The binder covers a patch of the UPF0102 protein BHV63_08070, from Rikenellaceae, where strands meet a helix and the adjoining loops. The patch mixes nonpolar side chains with a few charged ones. The binder is a 63-residue helical minibinder.

Target sequence: MSRTGELGAAGEELAVAWLRAHGFIIMDRNWRMGRYELDIVAARGDRVHFVEVKLRREGGLTRPEEAMTPAKGRALLRAANCYIETCGVMLDCQIDLIAVEYAPDGSTEVRYVPDAVTLRW

Starting binder: DRDKRIMLEALLLAVKAEKRKKKSDLTESKIKPVVRKFMKDNGLDPEKESEFLKDFLEFRKEL

Predicted structure:
């Protein structure tokens, strides 16, 4: 695994750990169906959360929250809808973002952005 | 136990997702890997897999 791939895997693990520490139950990770991909599917309360994980070095070209462009949001919405229909989810759903930022000193910061993409009807 | 019930409800969703992905009913042998992955993703003790699987199968029968 490349150094970049190792950091990506470590970043996703930090996101999973954060979610578990905050009462989420992990339903699936790296779900794929055809072209659709979802990083983390989690449940908390009566709600299913589709969690996108963005890993960035501090000072990168795009801040993590800015990576949620309209085009990216539409792609996530389509993937979430595919999951809902395929898996028969009857609970309310939302799409969240977890941003994992590496500081120059090697420390990390995890930021949770709930409801980062509004699901359409 | 509420936490256990919530855990089993989430596992049920994961198993249904796998069933629909494969477009067939899952035998117990095909459910075990899903349960094992679910337990790993949620930090549950792997030595308790058989007990948790038993609890899940009983939970599903009540549905």
């Amino acid at each position: 695994m490349s150094r970049t791939g190792e950091l990506g895997a470590a970043g996703e693990e930090l996101a999973v750990a954060w979610l578990r520490a905050h009462g989420f139950i992990i339903m699936d990770r790296n779900w794929r169906m055809g072209r659709y991909e979802l990083d983390i599917v989690a449940a908390r309360g009566d709600r299913v959360h589709f969690v996108e994980v963005k890993l960035r070095r501090e000072g990168g070209l795009t801040r993590p929250e800015e990576a949620m462009t309209p085009a990216k949001g539409r792609a996530l919405l389509r993937a979430a809808n595919c999951y809902i229909e395929t898996c028969g989810v009857m609970l309310d759903c939302q799409i969240d973002l977890i941003a994992v930022e590496y500081a120059p000193d090697g420390s990390t910061e995890v930021r949770y952005v709930p409801d980062a993409v509004t699901l359409r009807w | 136990d509420r936490d256990k019930r919530i855990m089993l409800e989430a596992l049920l969703l994961a198993v249904k997702a796998e069933k629909r992905k494969k477009k067939s009913d899952l035998t117990e042998s095909k459910i075990k890997p899903v349960v094992r992955k679910f337990m790993k993703d949620n930090g549950l003790d792997p030595e308790k897999e058989s007990e948790f699987l038993k609890d899940f199968l009983e939970f599903r029968k009540e549905l």

All structures and binding outcomes here are computed, and none has been measured. Each round edits the parent, meaning the best design so far, and is compared with it.

In round 1, A14E replaces an alanine on the binder's first helix that only grazes target Met27. Could it boost binding?

Prediction: No, it likely reduces binding sharply, and no reliable pose emerges. Glutamate may be too large here, or its charge may sit badly near target Asp28.

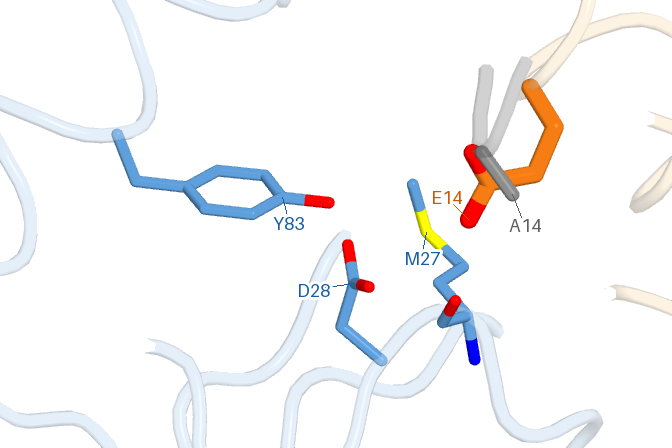
A14E near target Met27, Asp28 and Tyr83; close-ups show the old side chain in gray, the new one in orange and target residues in blue. Throughout, dashed lines are the polar contacts of just the one model drawn; the text follows the consensus of the predictions, so the two can differ.

Round 2 tries A10L on the first helix, where binder Ala10 rests against target Ile25. Is the variant a stronger or a weaker binder than the parent?

Prediction: A weaker one, so the parent stays. The model cannot place this variant with confidence, leaving no contacts to explain the result.

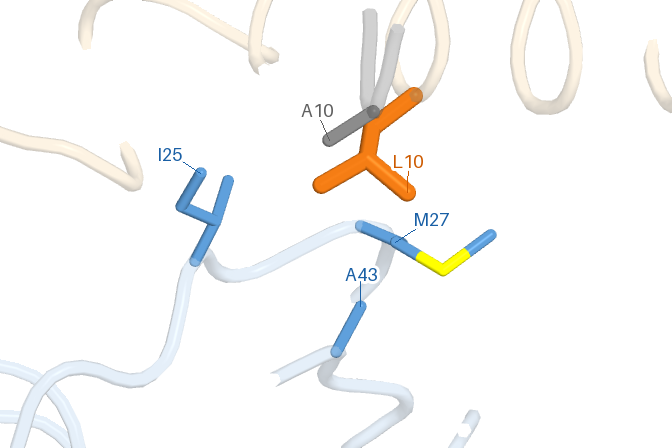
A10L with target Ile25, Met27 and Ala43.

Binder Ile6, a turn earlier, also leans on target Ile25. Can round 3's I6Y be regarded as beneficial?

Prediction: Yes, it is beneficial, and this variant becomes the parent. Tyr6 only brushes target Ile25, so the contacts do not account for the gain.

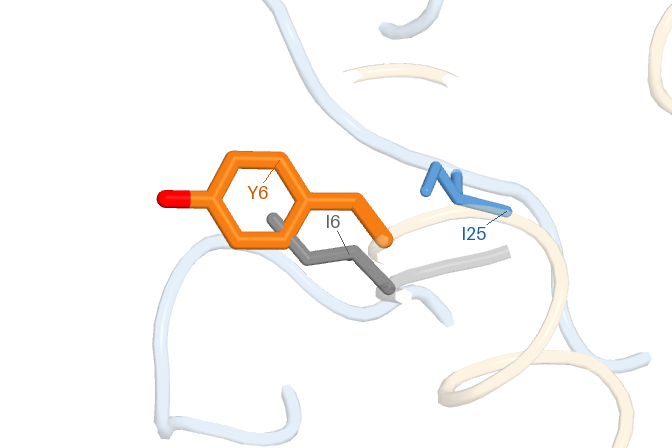
I6Y beside target Ile25.

Round 4 pairs A14P with K37R. Binder Ala14 grazes target Met27, and Lys37, on the second helix, forms a salt bridge with target Asp28. Does binding go down?

Prediction: Yes, it goes down, and the pair is dropped. Pro14 packs against target Met27 and binder Leu13 reaches target Val89, but Arg37 finds no lasting partner. The lost salt bridge or proline's strain on the helix could be responsible.

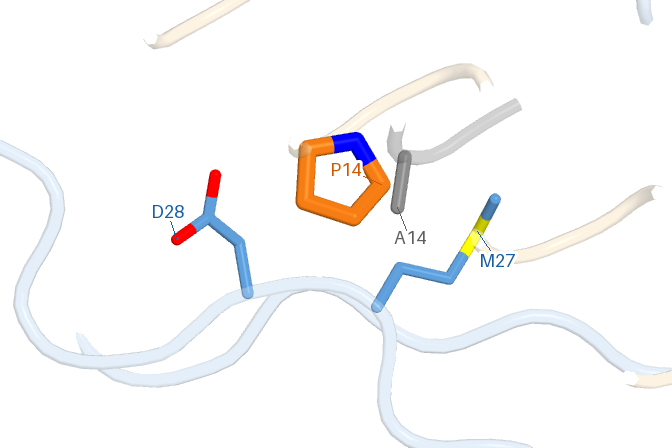
A14P near target Met27 and Asp28.

Round 5 returns to A10L, now with Tyr6 in the parent and binder Ala10 still against target Ile25. Could it strengthen binding?

Prediction: Yes, it likely does, and Leu10 is carried forward. It spans target Ile25, Met27 and Ala43. Binder Tyr6 now packs against target Ile25 and hydrogen-bonds to the Gly45 backbone, while binder Leu13 gains target Cys87. Leucine seems to fill a nonpolar hollow, but its benefit depends on context: the same edit fares worse alongside Ile6.

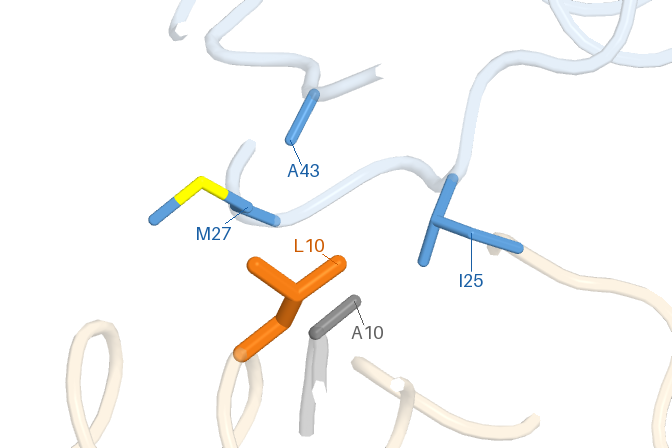
A10L among target Ile25, Met27 and Ala43.

Round 6 combines K16S and K37Q. Binder Lys16 lies against target Cys87, while Lys37 pairs with target Asp28 and meets Arg29 through packing and a backbone hydrogen bond. Is the variant stronger or weaker?

Prediction: Much weaker, and it is set aside. Ser16 hardly reaches target Thr86 and Cys87, and Gln37 holds no stable contact, though binder Asn42 gains target Ile25. Losing either lysine's reach and charge could explain the drop.

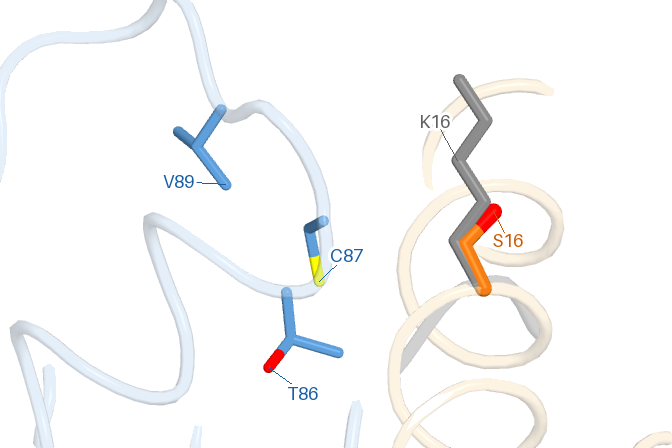
K16S near target Thr86, Cys87 and Val89.

Round 7 brings L13K and K21E to the first helix, where binder Leu13 touches target Met27 and Cys87, and Lys21 touches target Met33. Is the pair beneficial?

Prediction: No, it is strongly detrimental, and the parent stands. Lys13 keeps both contacts and adds target Val89, but puts a charge among nonpolar groups. Glu21 only skims target Arg32 and Met33, and binder Glu18 comes close to the like-charged target Asp28. Any of these could contribute.

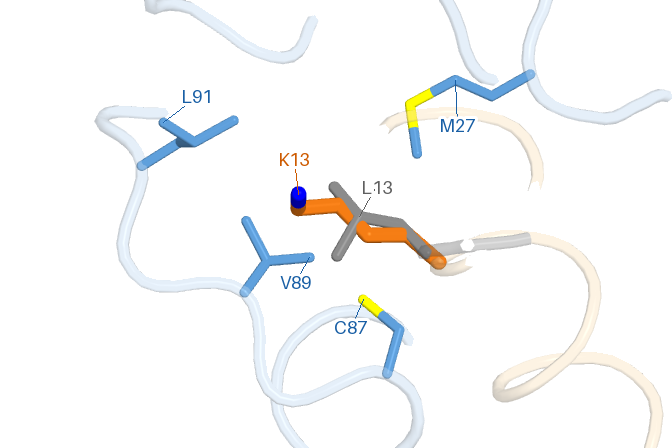
L13K with target Met27, Cys87, Val89 and Leu91.

Round 8 makes R20K, K21P and F38R. Binder Arg20 touches target Met33 and Thr86, Lys21 touches Met33, and Phe38, on the second helix, covers target Ile25 and Met27. Does binding fall?

Prediction: Yes, steeply, with no dependable pose, and nothing is kept. A helix-breaking proline and a charge replacing an aromatic ring are both plausible causes, but the three edits cannot be separated.

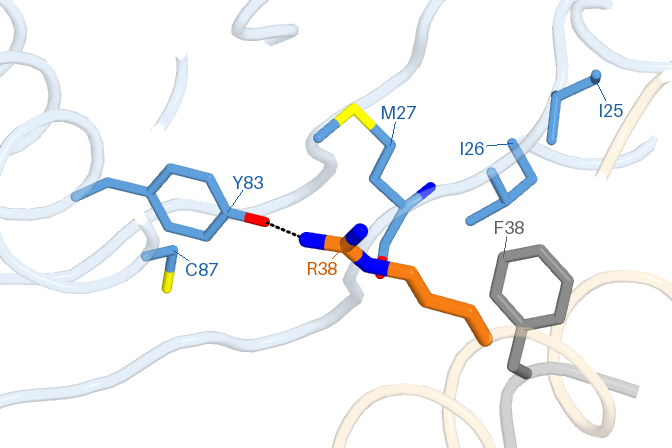
F38R with target Ile25, Ile26, Met27, Tyr83 and Cys87.

Round 9 tries L12Y and K21A. Binder Leu12 has no regular contact with the target, and Lys21 lies against target Met33. Could these edits boost binding?

Prediction: Yes, they likely do, and both join the parent. Tyr12 also stays out of contact, while Ala21 packs against target Trp31 and Met33. The backbone of binder Ala17 gains a hydrogen bond to target Trp31, although binder Glu18 nears target Asp28. A small, helix-friendly residue at 21 may let the helix settle closer, but Tyr12 could contribute too.

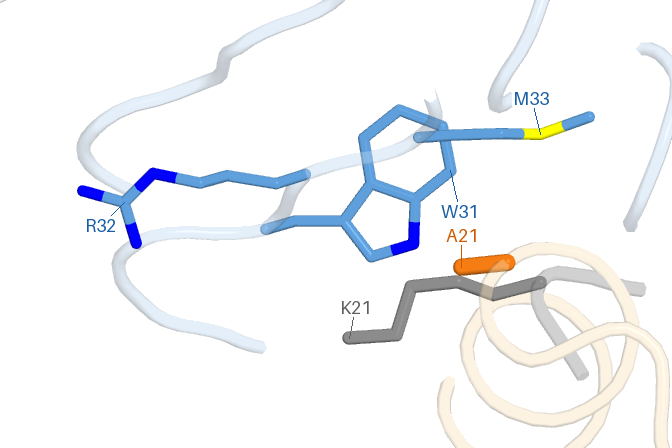
K21A beside target Trp31, Arg32 and Met33.

Round 10 joins L10F to F38K. Binder Leu10 and Phe38 both contact target Ile25 and Met27, and Leu10 also reaches Ala43. Which describes the variant, stronger or weaker?

Prediction: Far weaker, so it is discarded. Phe10 loses target Ile25. Lys38 trades packing for a hydrogen bond to the target Met27 backbone and a salt bridge with Asp28, and binder Arg20 bonds to the target Thr86 backbone. Meanwhile binder Leu13 loses target Met27 and Cys87, and Ala17 stops packing against Trp31. The new polar links apparently cannot repay the lost nonpolar fit.

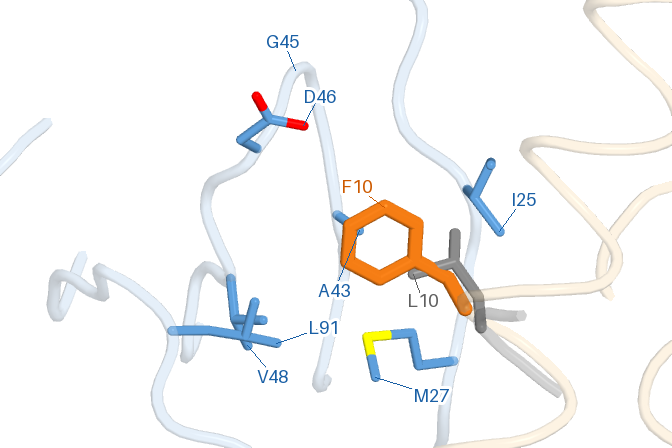
L10F with target Ile25, Met27, Ala43, Gly45, Asp46, Val48 and Leu91.

Round 11 makes L10I and A17L. Binder Leu10 spans target Ile25, Met27 and Ala43, while Ala17 nestles against target Trp31 and Tyr83, its backbone hydrogen-bonded to Trp31. Do these edits help?

Prediction: No, they are very harmful and are not kept. Ile10 retains the same partners, but Leu17 leaves target Trp31 to lie on Tyr83 and Cys87, and the pose shifts. Binder Met7 loses target Ile25, Leu13 loses Cys87, and Lys16 loses its hydrogen bond to the Cys87 backbone. Bulk at 17 may displace the helix, though branching at 10 could also matter.

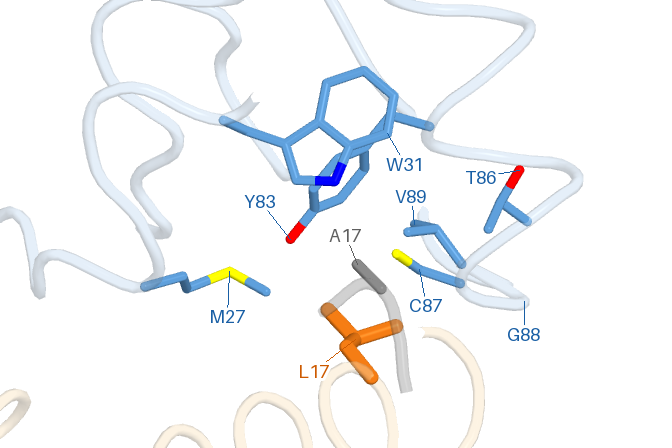
A17L with target Met27, Trp31, Tyr83, Thr86, Cys87, Gly88 and Val89.

Round 12 combines L13V, R20E and G43S. Binder Leu13 touches target Met27 and Cys87, and binder Arg20 touches target Met33 and Thr86. Binder Gly43, in a loop, grazes the target's own Arg20. Does binding go down?

Prediction: Yes, it does, and the parent is unchanged. Val13 swaps target Cys87 for Tyr83, Glu20 keeps only Thr86, and Ser43 hydrogen-bonds to target Arg20. Binder Lys16 loses its bond to target Cys87, Ala17 its packing with Trp31, and Ala21 its contact with Met33. A loosened first helix probably outweighs the new bond.

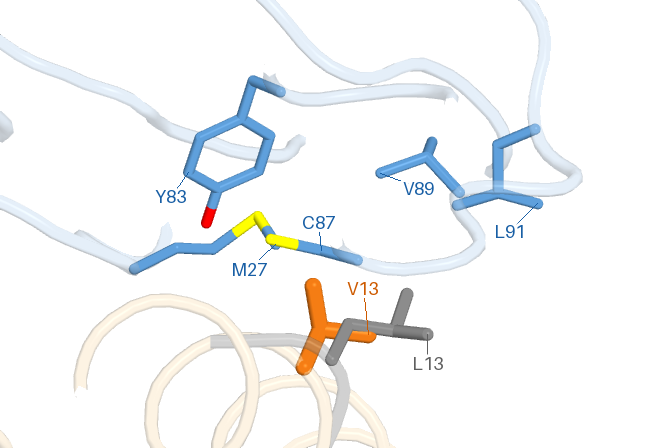
L13V with target Met27, Tyr83, Cys87, Val89 and Leu91.

Round 13 pairs Y6F with D41H. Binder Tyr6 touches target Ile25 and Gly45, hydrogen-bonding to the latter's backbone. Asp41, on the second helix, lies against target Ile26 and Arg29 and forms a salt bridge with Arg29. Could the pair improve binding?

Prediction: No, it likely reduces binding greatly and is dropped. Phe6 keeps only target Ile25, and His41 keeps its packing without the salt bridge. Binder Ala21 also loses target Trp31 and Met33, and Lys37 its bond to the Arg29 backbone. Removing the hydroxyl, the negative charge or both may unseat the binder.

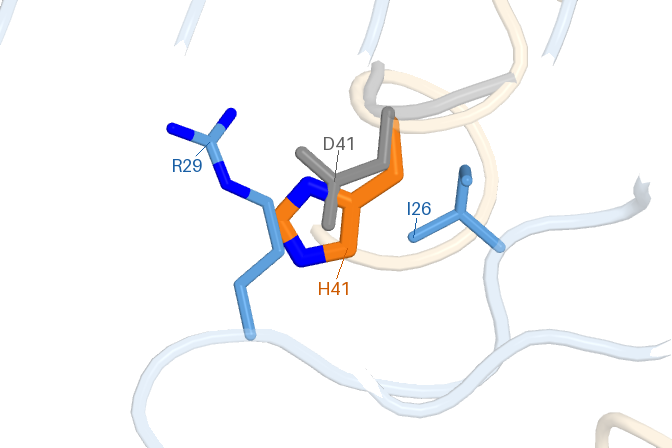
D41H beside target Ile26 and Arg29.

Round 14 tries K16S with N42D. Binder Lys16 and Asn42 lie against target Cys87 and Ile26 respectively, each hydrogen-bonding to its partner's backbone. Is the variant stronger or weaker?

Prediction: Much weaker, with no trustworthy pose, so the parent remains. Serine lacks lysine's reach, and aspartate lacks the amide with which asparagine can donate a hydrogen bond. Either loss could matter.

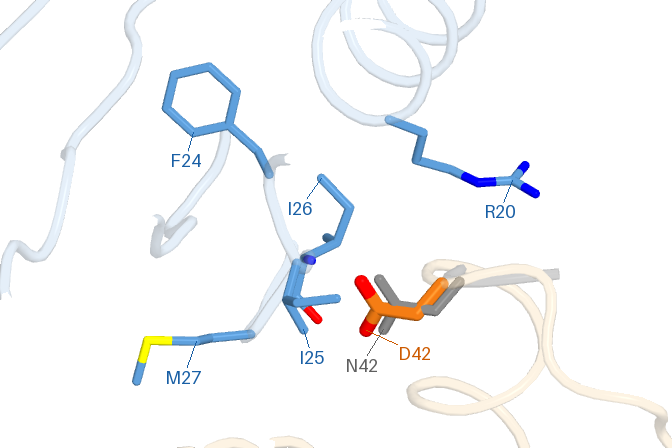
N42D, overlaid on the parent's pose, with target Arg20, Phe24, Ile25, Ile26 and Met27.

Round 15 makes K4L, V34R and K61A, one on each of the binder's three helices. None of the old residues is in regular contact with the target. Are these edits beneficial?

Prediction: Yes, and all three are carried forward. Leu4 and Ala61 remain out of contact, while Arg34 hydrogen-bonds to the target Met27 backbone and forms a salt bridge with Asp28. Binder Lys37 gives up its links to target Asp28 and Arg29, Phe38 loses Met27, and Asn42 gains Ile25. Arginine may suit this acidic spot better from position 34, though no variant tests it alone.

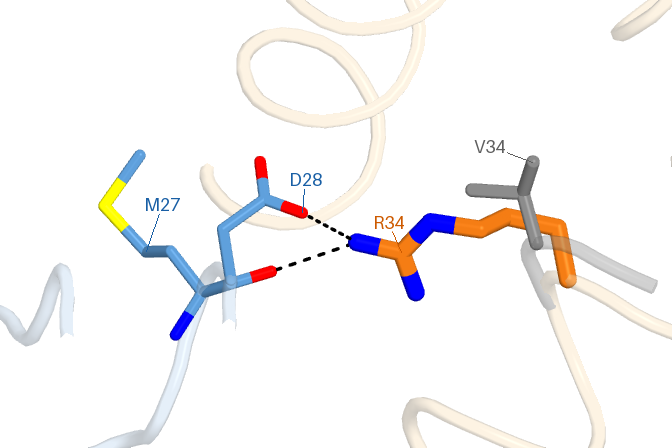
V34R beside target Met27 and Asp28.

Round 16 combines L13I, A14G and D41S. Binder Leu13 touches target Cys87, Ala14 touches Met27, and Asp41 rests on Ile26 while pairing with Arg29. Does binding decline?

Prediction: Yes, it declines, and the edits are dropped. Ile13 adds target Met27 and Val89, and binder Lys37 regains its bond to the Arg29 backbone. However, Gly14 merely grazes target Asp28 and Tyr83, and Ser41 keeps Ile26 without the salt bridge. That lost pairing, or glycine's flexibility within a helix, may outweigh the gains.

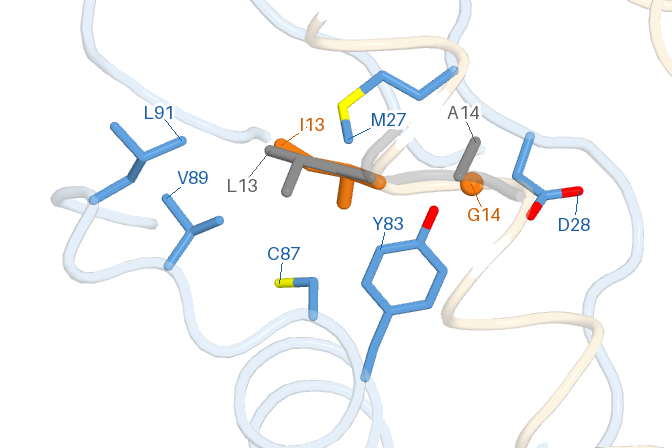
L13I and A14G with target Met27, Asp28, Tyr83, Cys87, Val89 and Leu91.

Round 17 makes L10A, where binder Leu10 spans target Ile25, Met27 and Ala43. Could it boost binding?

Prediction: No, it likely reduces binding, and leucine stays. Ala10 scarcely reaches target Ile25 and Met27. Binder Tyr6 loses target Ile25 and its bond to Gly45, and Asn42 loses Ile25 too. As round 5 suggests, Leu10 appears to help seat Tyr6.

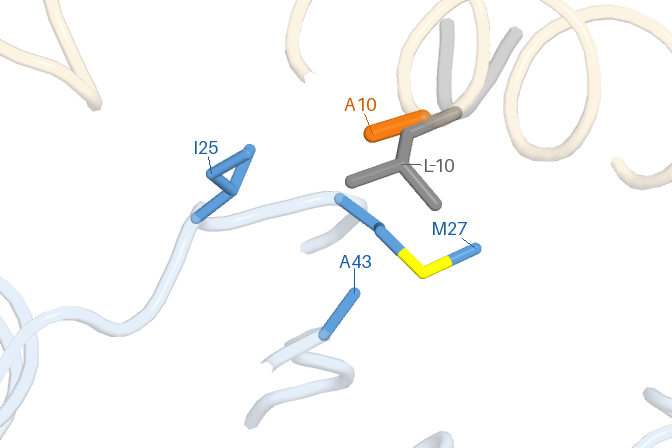
L10A with target Ile25, Met27 and Ala43.

The best design overall comes from round 15 and carries K4L, I6Y, A10L, L12Y, K21A, V34R and K61A. It is predicted to bind far better than the start, with a confidently modelled interface.

Final binder: DRDLRYMLELLYLAVKAEKRAKKSDLTESKIKPRVRKFMKDNGLDPEKESEFLKDFLEFRAEL

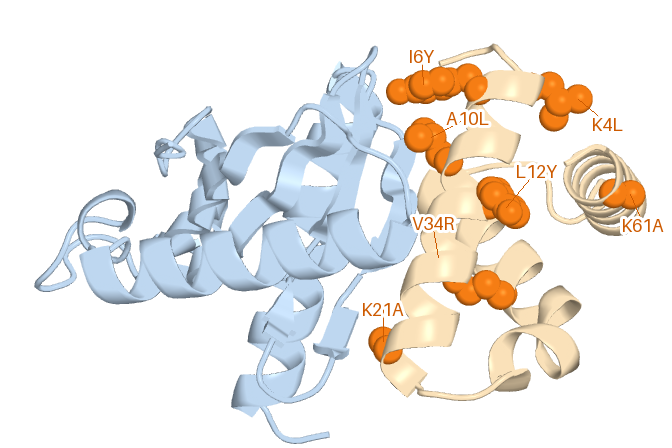
The final complex, with the target in pale blue, the binder in pale orange and side chains that differ from the start as orange spheres.

What does this target want from a binder? The predictions favor nonpolar cover for target Ile25, Met27 and Ala43, centered on binder Leu10 and supported by Met7, Ala14 and Phe38. Leucine at 10 pays off alongside Tyr6, which can both pack and hydrogen-bond to the target Gly45 backbone. Further along the first helix, they favor Leu13 and a long Lys16 against target Cys87, Arg20 against Thr86, and small alanines at 17 and 21 near Trp31.

On the second helix, the favored side chains complement the target's polar strand edge: a positive Arg34 for target Asp28, a negative Asp41 for target Arg29, and the amide of Asn42 for the target Ile26 backbone.

The predictions disfavor glutamate at binder position 14 and, in the Tyr6 and Leu10 design, shrinking position 10 to alanine. More tentatively, since these edits come in groups, they argue against charges at 13 or 38, bulk at 17, proline or glycine within the first helix, a short side chain at 16, and removing the acid at 41 or the amide at 42.